Swaps in a minibinder against hydroxymethylpyrimidine pyrophosphatase

The target is hydroxymethylpyrimidine pyrophosphatase from Eubacteriales.

Target sequence, possibly a single domain: MRRNYTVYAVDFDGTLCESVYPGIGAPNIVLISHLIKRREQGNKIILNTCREGRRLQEAVDWCADFGLGFDAINENLPELIEFWGHDCRKIAADVYIDDKAVNKPKYHVPYRSDLFAKT

Starting binder sequence: EVYLSKKEKNKKIKKLYEKFKKAIDNIKIDIFKDKNISLEAAQEKLEGIHYLIIRVKLKDEGIDALFVFPTTEEKAKEISKKIKELNKKQ

The two are predicted to dock like this:
């Protein structure tokens, strides 16, 4: 089945708020506002965080106060698991939002067969 | 106390937000020239969308709200410029 929406995996501490664990720091209000709008547009948001138990519930409730809800928490979307026929360890998303991520370099050195012919 | 634009359930804050949204759409920030009102502006781009962030303080009411508006780069720059000019005259 063709998928026409974007799946976001977003971290909490240092991403949706300043990192002051176990507390909750200042909100990243632009990111929160953006994700609320993306979800209203039919996209899916997975909360992918190291928080668990009470601390996780506190983070979820804090986001809900802003109007940000999640379609899954620390797990893959059910429709993705069903489509693949298994549930992998990685949280599968189209976009990963995390303060501790390094984007791959965007520049590609094109392969050109004529380069080797001229040396 | 700092009020952030959580859920926008407070009727007073929501009304203030809608007033700012209308003013931004029409680029008429001068209507907020008032000693009771303090404005700060910032911009951010995310996934190709420009965001204008406006911090609004209503001193007499003790309101400190942070509003986020998706907009164009041109409009964000113009509104930010007008807010800076407004602040210089106060």
């Amino acid at each position: 089945m063709r998928r026409n929406y974007t799946v976001y995996a977003v971290d909490f501490d240092g991403t949706l708020c300043e990192s002051v664990y176990p507390g909750i720091g200042a909100p990243n209000i632009v990111l929160i506002s953006h994700l609320i709008k993306r979800r209203e547009q039919g996209n899916k948001i997975i909360l992918n965080t190291c928080r668990e138990g009470r601390r996780l519930q506190e983070a979820v409730d804090w986001c809900a106060d802003f109007g940000l809800g999640f379609d899954a928490i620390n797990e893959n979307l059910p429709e993705l698991i069903e489509f693949w026929g298994h549930d992998c360890r990685k949280i599968a998303a189209d976009v990963y939002i995390d303060d501790k991520a390094v984007n791959k370099p965007k520049y590609h050195v094109p392969y050109r067969s004529d380069l080797f012919a001229k040396t | 106390e700092v009020y952030l634009s959580k859920k926008e359930k407070n009727k007073k804050i929501k009304k203030l937000y809608e007033k700012f949204k209308k003013a931004i759409d029409n680029i008429k920030i001068d209507i907020f020239k008032d000693k009771n009102i303090s404005l700060e502006a910032a911009q951010e781009k995310l996934e190709g969308i420009h965001y204008l962030i406006i911090r609004v303080k209503l001193k007499d009411e003790g309101i400190d709200a942070l509003f986020v508006f998706p907009t164009t780069e041109e409009k964000a720059k113009e509104i930010s410029k007008k807010i800076k000019e407004l602040n210089k005259k106060q």

Every structure and binding effect here comes from predicted complexes and their computed interfaces, not from measurement.

Problem: What happens when the starting binder, the first incumbent, takes p.Leu4Val, p.Glu44Asp, p.Leu46Phe and p.Val68Ala?

Solution: The candidate ranks about level, so the incumbent stays. The pose shifts, and binder Phe46 reaches target Leu31 and Ile97 as well as His34, while Ala68 trades target Ser33 for Val30. Losses may offset this, since binder Val4 leaves target Phe66 and Asp44 only grazes target Val30.

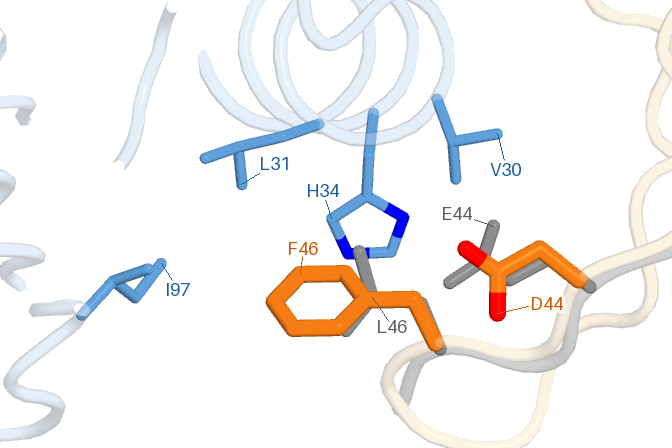
Swaps p.Leu46Phe and p.Glu44Asp, with old side chains gray, new ones orange, and target Val30, Leu31, His34 and Ile97 blue. Dashes in these pictures mark polar contacts in a single prediction; the text goes by what most predictions agree on, which may be fewer bonds.

Problem: How does p.Tyr51Met fare?

Solution: It is expected to hurt. Tyr51, on the binder's third strand, rests against Val30 and His34 of a target helix and hydrogen-bonds to that histidine. Methionine has neither ring nor hydroxyl, which may be why the candidate cannot be placed reliably.

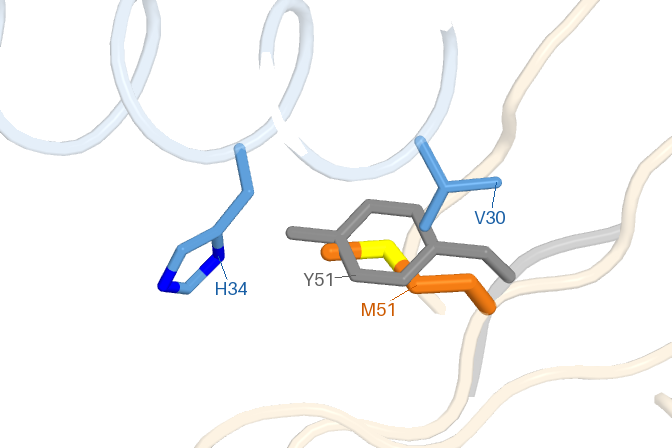
Swap p.Tyr51Met beside target Val30 and His34.

Problem: What comes of combining p.Lys7Asn, p.Glu44Phe, p.Tyr51Leu and p.Ile53Leu?

Solution: This is a predicted loss, with an uncertain pose. In the incumbent, Lys7 forms a salt bridge with target Asp65, and the other three residues surround target Val30. Losing binder Tyr51 is a plausible cause, but the swaps cannot be separated.

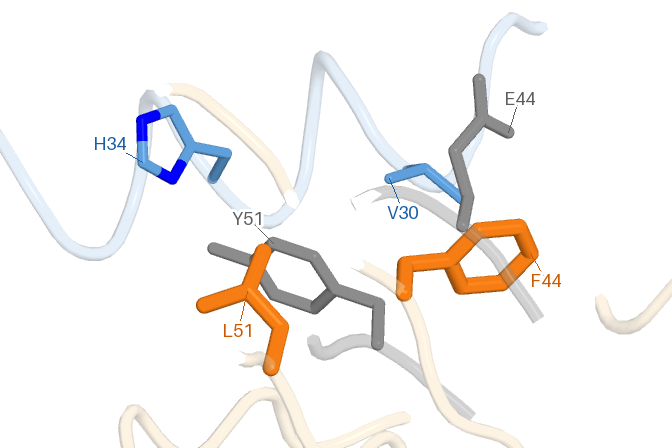
Swaps p.Tyr51Leu and p.Glu44Phe near target Val30 and His34.

Problem: What do p.Ile49Trp and p.Pro70Asn do together?

Solution: The candidate ranks higher and becomes the incumbent. On the binder's third strand, Ile49 only brushes target His34, whereas the broad tryptophan lies against His34, Lys37 and Gln41. Binder position 70 has no lasting contact either way, and Glu47 stops packing against target His34. The added coverage may explain the gain, though neither swap is tested alone.

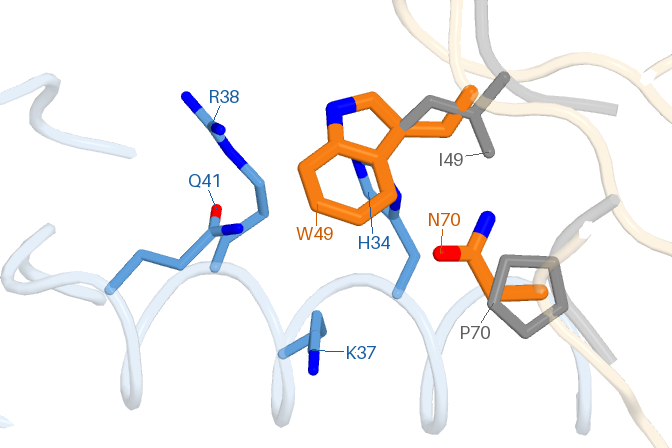
Swaps p.Ile49Trp and p.Pro70Asn with target His34, Lys37, Arg38 and Gln41.

Problem: Where does a candidate with p.Leu4Pro, p.Lys6Ala, p.Glu44His and p.Ile53Gln stand?

Solution: Predicted affinity is about unchanged, and the swaps are dropped. Binder position 4 loses target Ile29, its partner in the incumbent, and Gln53 hardly reaches target Val30, although His44 keeps that contact. Perhaps in compensation, binder Tyr3 picks up target Pro27 and joins binder Ser5 against target Phe66.

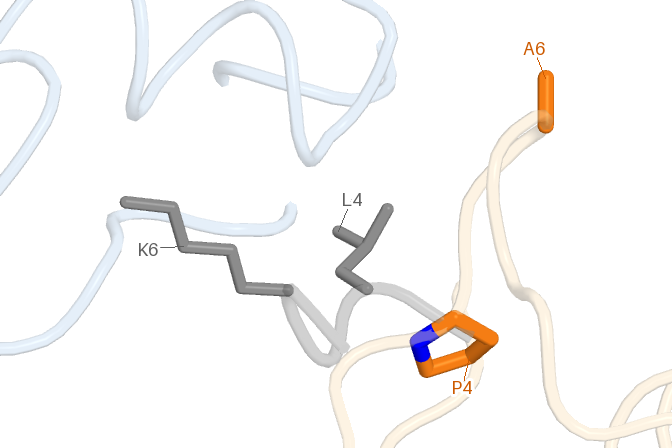
Swaps p.Lys6Ala and p.Leu4Pro, with the old binder overlaid on the new pose and no target residue near enough to draw.

Problem: What is the effect of p.Glu47Tyr?

Solution: Predicted affinity falls sharply. From a binder loop, Glu47 hydrogen-bonds to target Tyr8 and His34 and leans on Tyr8. With tyrosine there is no dependable pose, suggesting that a bulky ring cannot stand in for the carboxylate.

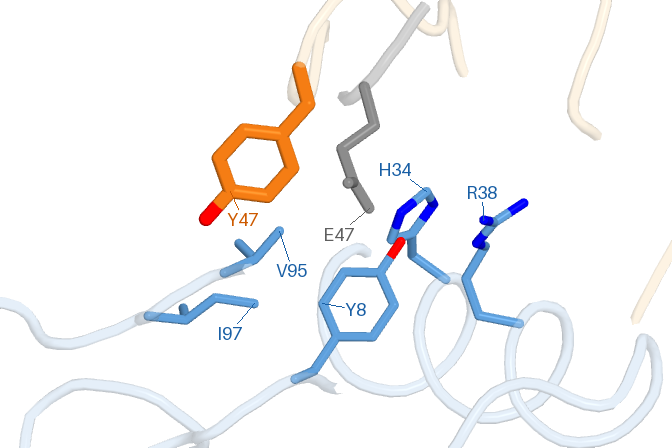
Swap p.Glu47Tyr among target Tyr8, His34, Arg38, Val95 and Ile97.

Problem: How about p.Tyr51Phe with p.Leu66Pro?

Solution: The pair underperforms badly in silico, and its placement is unresolved. Phenylalanine lacks the hydroxyl that bonds to target His34. Binder Leu66 only skims target Ile29, but it sits in the fourth strand, where proline could disrupt backbone hydrogen bonding. Either swap could be responsible.

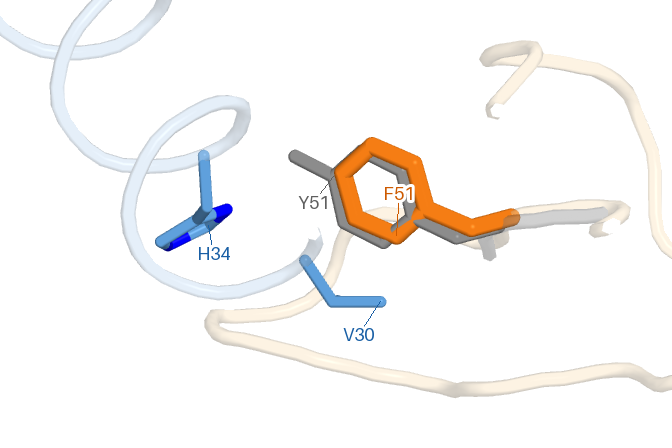
Swap p.Tyr51Phe, overlaid on the earlier design's pose, with target Val30 and His34.

Problem: What follows from p.Glu1Gly?

Solution: The result is roughly a tie in silico, and the incumbent remains. Neither residue at the binder's tip holds a steady contact. Binder Val2 and Leu4 newly meet target Ser33 and Pro27, respectively, without evident benefit.

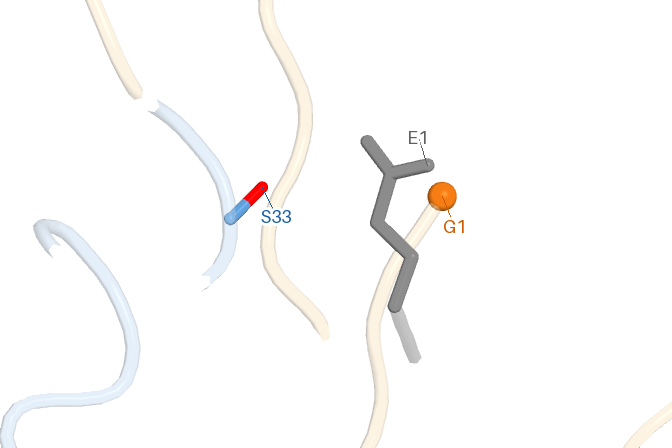
Swap p.Glu1Gly near target Ser33.

Problem: How does p.Tyr3Phe compare with the incumbent?

Solution: It is a predicted gain and is carried forward. Tyr3, on the binder's first strand, has no stable partner, but phenylalanine settles against target Ile29, Ile32 and Phe66. Shedding the hydroxyl probably suits this greasy patch. Elsewhere, binder Trp49 loses target Lys37 and Gln41, while binder Glu1 meets target Ser33 and nears the like charge of target Glu40.

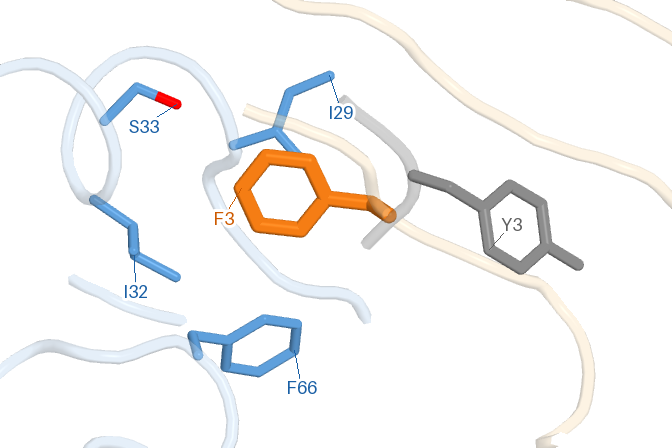
Swap p.Tyr3Phe with target Ile29, Ile32, Ser33 and Phe66.

Problem: What results from p.Glu1Trp plus p.Glu47Lys?

Solution: The candidate ranks far lower and has no trustworthy pose. It removes a negative charge near target Glu40, but also reverses the charge of the residue bonded to target Tyr8 and His34. Given the earlier result at binder position 47, the lysine is the likelier cause, though this is not isolated.

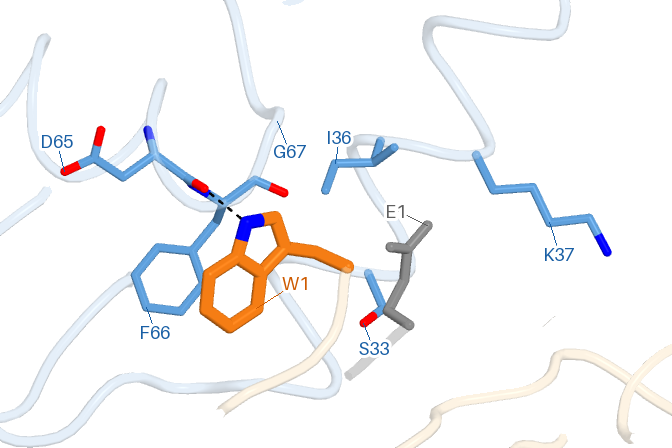
Swap p.Glu1Trp with target Ser33, Ile36, Lys37, Asp65, Phe66 and Gly67.

Problem: What does p.Trp49Glu do?

Solution: It underperforms in silico and is set aside. Glutamate keeps the contact with target His34 and adds a salt bridge to Lys37. Binder Glu47 gains a salt bridge and a backbone hydrogen bond with target Arg38, while binder Glu1 leaves target Ser33. These mostly attractive changes do not explain the loss.

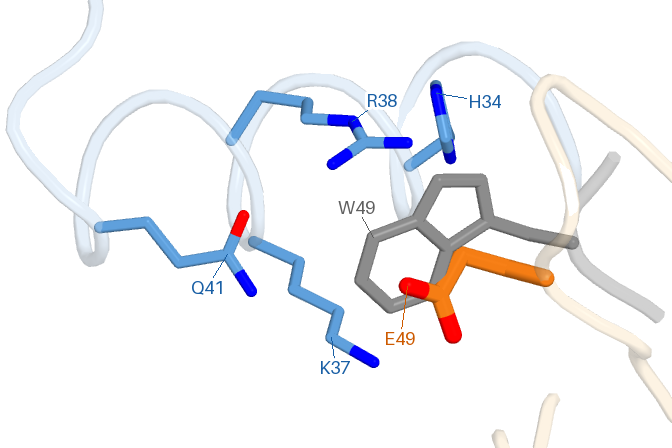
Swap p.Trp49Glu beside target His34, Lys37, Arg38 and Gln41.

Problem: How do p.Glu1Ile and p.Glu47Trp fare as a pair?

Solution: They bring a large predicted loss. Binder Glu1, which touches target Ser33, is replaced along with the carboxylate that bonds to target Tyr8 and His34. No reliable pose emerges, so a poor fit for tryptophan is only an inference.

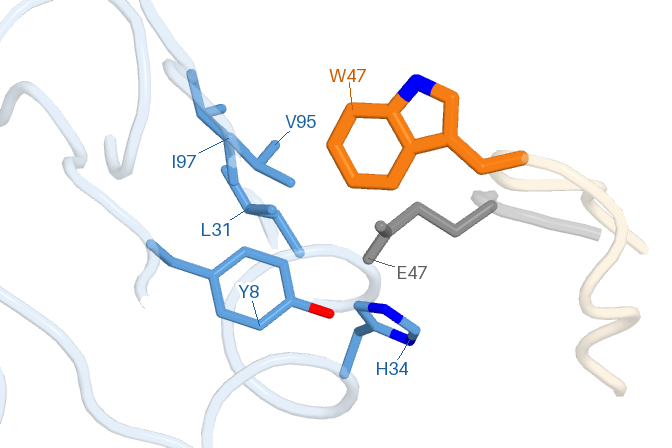
Swap p.Glu47Trp among target Tyr8, Leu31, His34, Val95 and Ile97.

Problem: And p.Glu47Leu by itself?

Solution: Predicted affinity falls. Leucine finds target Val95, and binder Leu46 gains target Val30, but the hydrogen bonds to target Tyr8 and His34 disappear. Nonpolar contact seems an inadequate replacement for them.

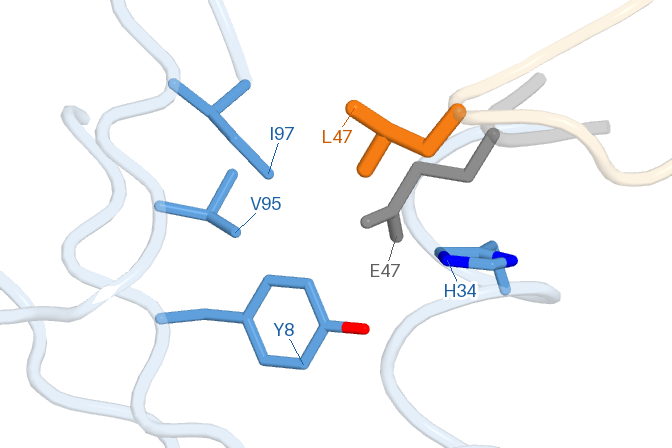
Swap p.Glu47Leu with target Tyr8, His34, Val95 and Ile97.

Problem: What happens with p.Leu66Phe on the binder's fourth strand?

Solution: It is expected to help, and it joins the incumbent. Both side chains lie against target Ile29. The larger ring may cover it more fully, but there is no new partner to account for the gain.

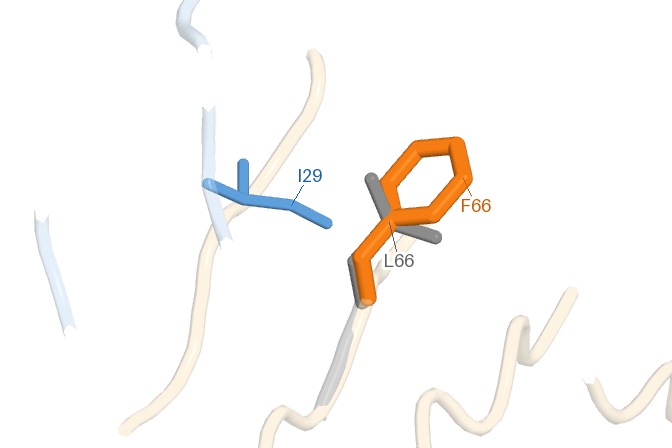
Swap p.Leu66Phe beside target Ile29.

Problem: How does p.Trp49Glu fare on this incumbent?

Solution: It ranks far lower. Here binder Trp49 spans target His34, Lys37, Arg38 and Gln41. Glutamate retains His34 and forms salt bridges with both basic residues, and binder Glu47 again engages target Arg38. However, binder Glu1 moves away from target Ser33 and Glu40, and binder Phe3 loses target Ile29. The lost packing may outweigh the new charge pairs.

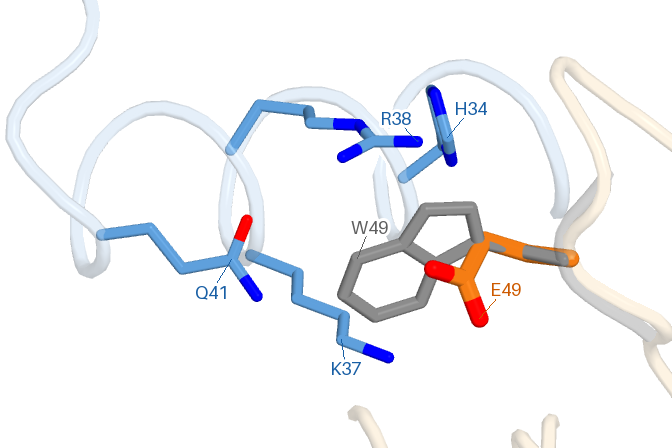
Swap p.Trp49Glu with target His34, Lys37, Arg38 and Gln41.

Problem: What comes of p.Glu1Met, p.Ser5Ala, p.Lys7Gly and p.Trp49Glu together?

Solution: The candidate outperforms the incumbent in silico and replaces it. Binder Met1 nestles against target Ile36 and Phe66, with no charge to repel target Glu40. Binder position 5 still lacks a steady contact, and Gly7 gives up the salt bridge to target Asp65. Binder Glu49 again pairs with target Lys37 and Arg38, Glu47 engages that arginine, and Asn70 now hydrogen-bonds to that lysine. Since p.Trp49Glu alone is twice a predicted loss, its companions probably support or outweigh it, but none can be credited individually.

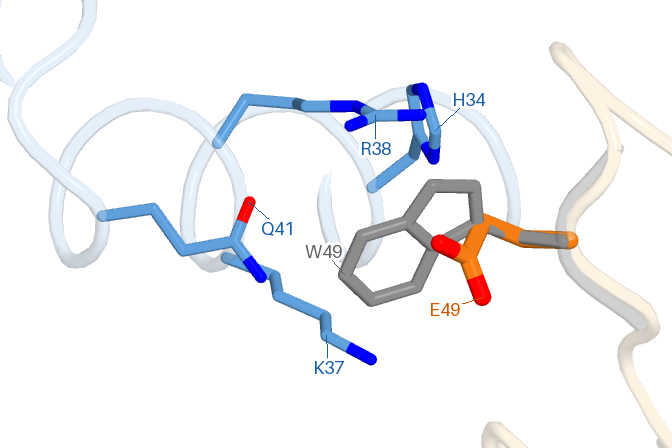
Swap p.Trp49Glu near target His34, Lys37, Arg38 and Gln41.

This candidate is the best overall, ranking far higher than the start with a confidently predicted interface. It carries p.Glu1Met, p.Tyr3Phe, p.Ser5Ala, p.Lys7Gly, p.Ile49Glu, p.Leu66Phe and p.Pro70Asn.

Final binder sequence: MVFLAKGEKNKKIKKLYEKFKKAIDNIKIDIFKDKNISLEAAQEKLEGEHYLIIRVKLKDEGIDAFFVFNTTEEKAKEISKKIKELNKKQ

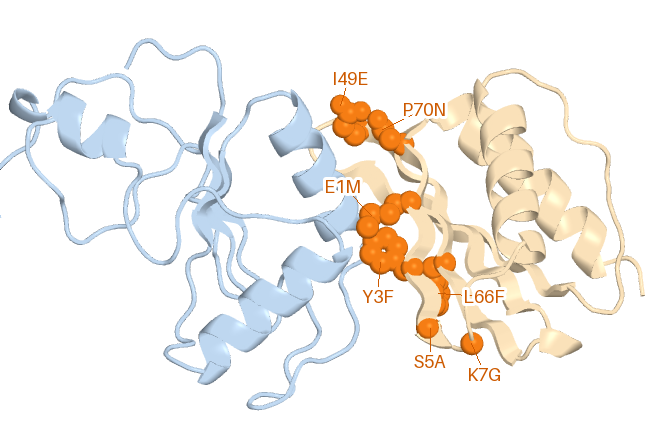
The whole final complex, with the target pale blue, the binder pale orange, and side chains that differ from the start as orange spheres.

The predictions favor nonpolar cover for target Ile29, Ile32, Ile36 and Phe66. Phenylalanines at binder positions 3 and 66 are each supported by a single swap, and Met1 only as part of a group. Binder Glu44, Leu46, Ile53 and Val68 extend the packing along the target helix.

Around target His34, they favor keeping the hydrogen-bonding side chains of binder Glu47 and Tyr51. Every candidate that replaces either ranks lower, so such swaps are best avoided, and proline in the fourth strand is also suspect. Facing target Lys37 and Arg38, binder position 49 does better with tryptophan than glutamate in direct comparisons, and glutamate comes out ahead only alongside other swaps. The predictions do not favor giving up broad packing there for salt bridges alone.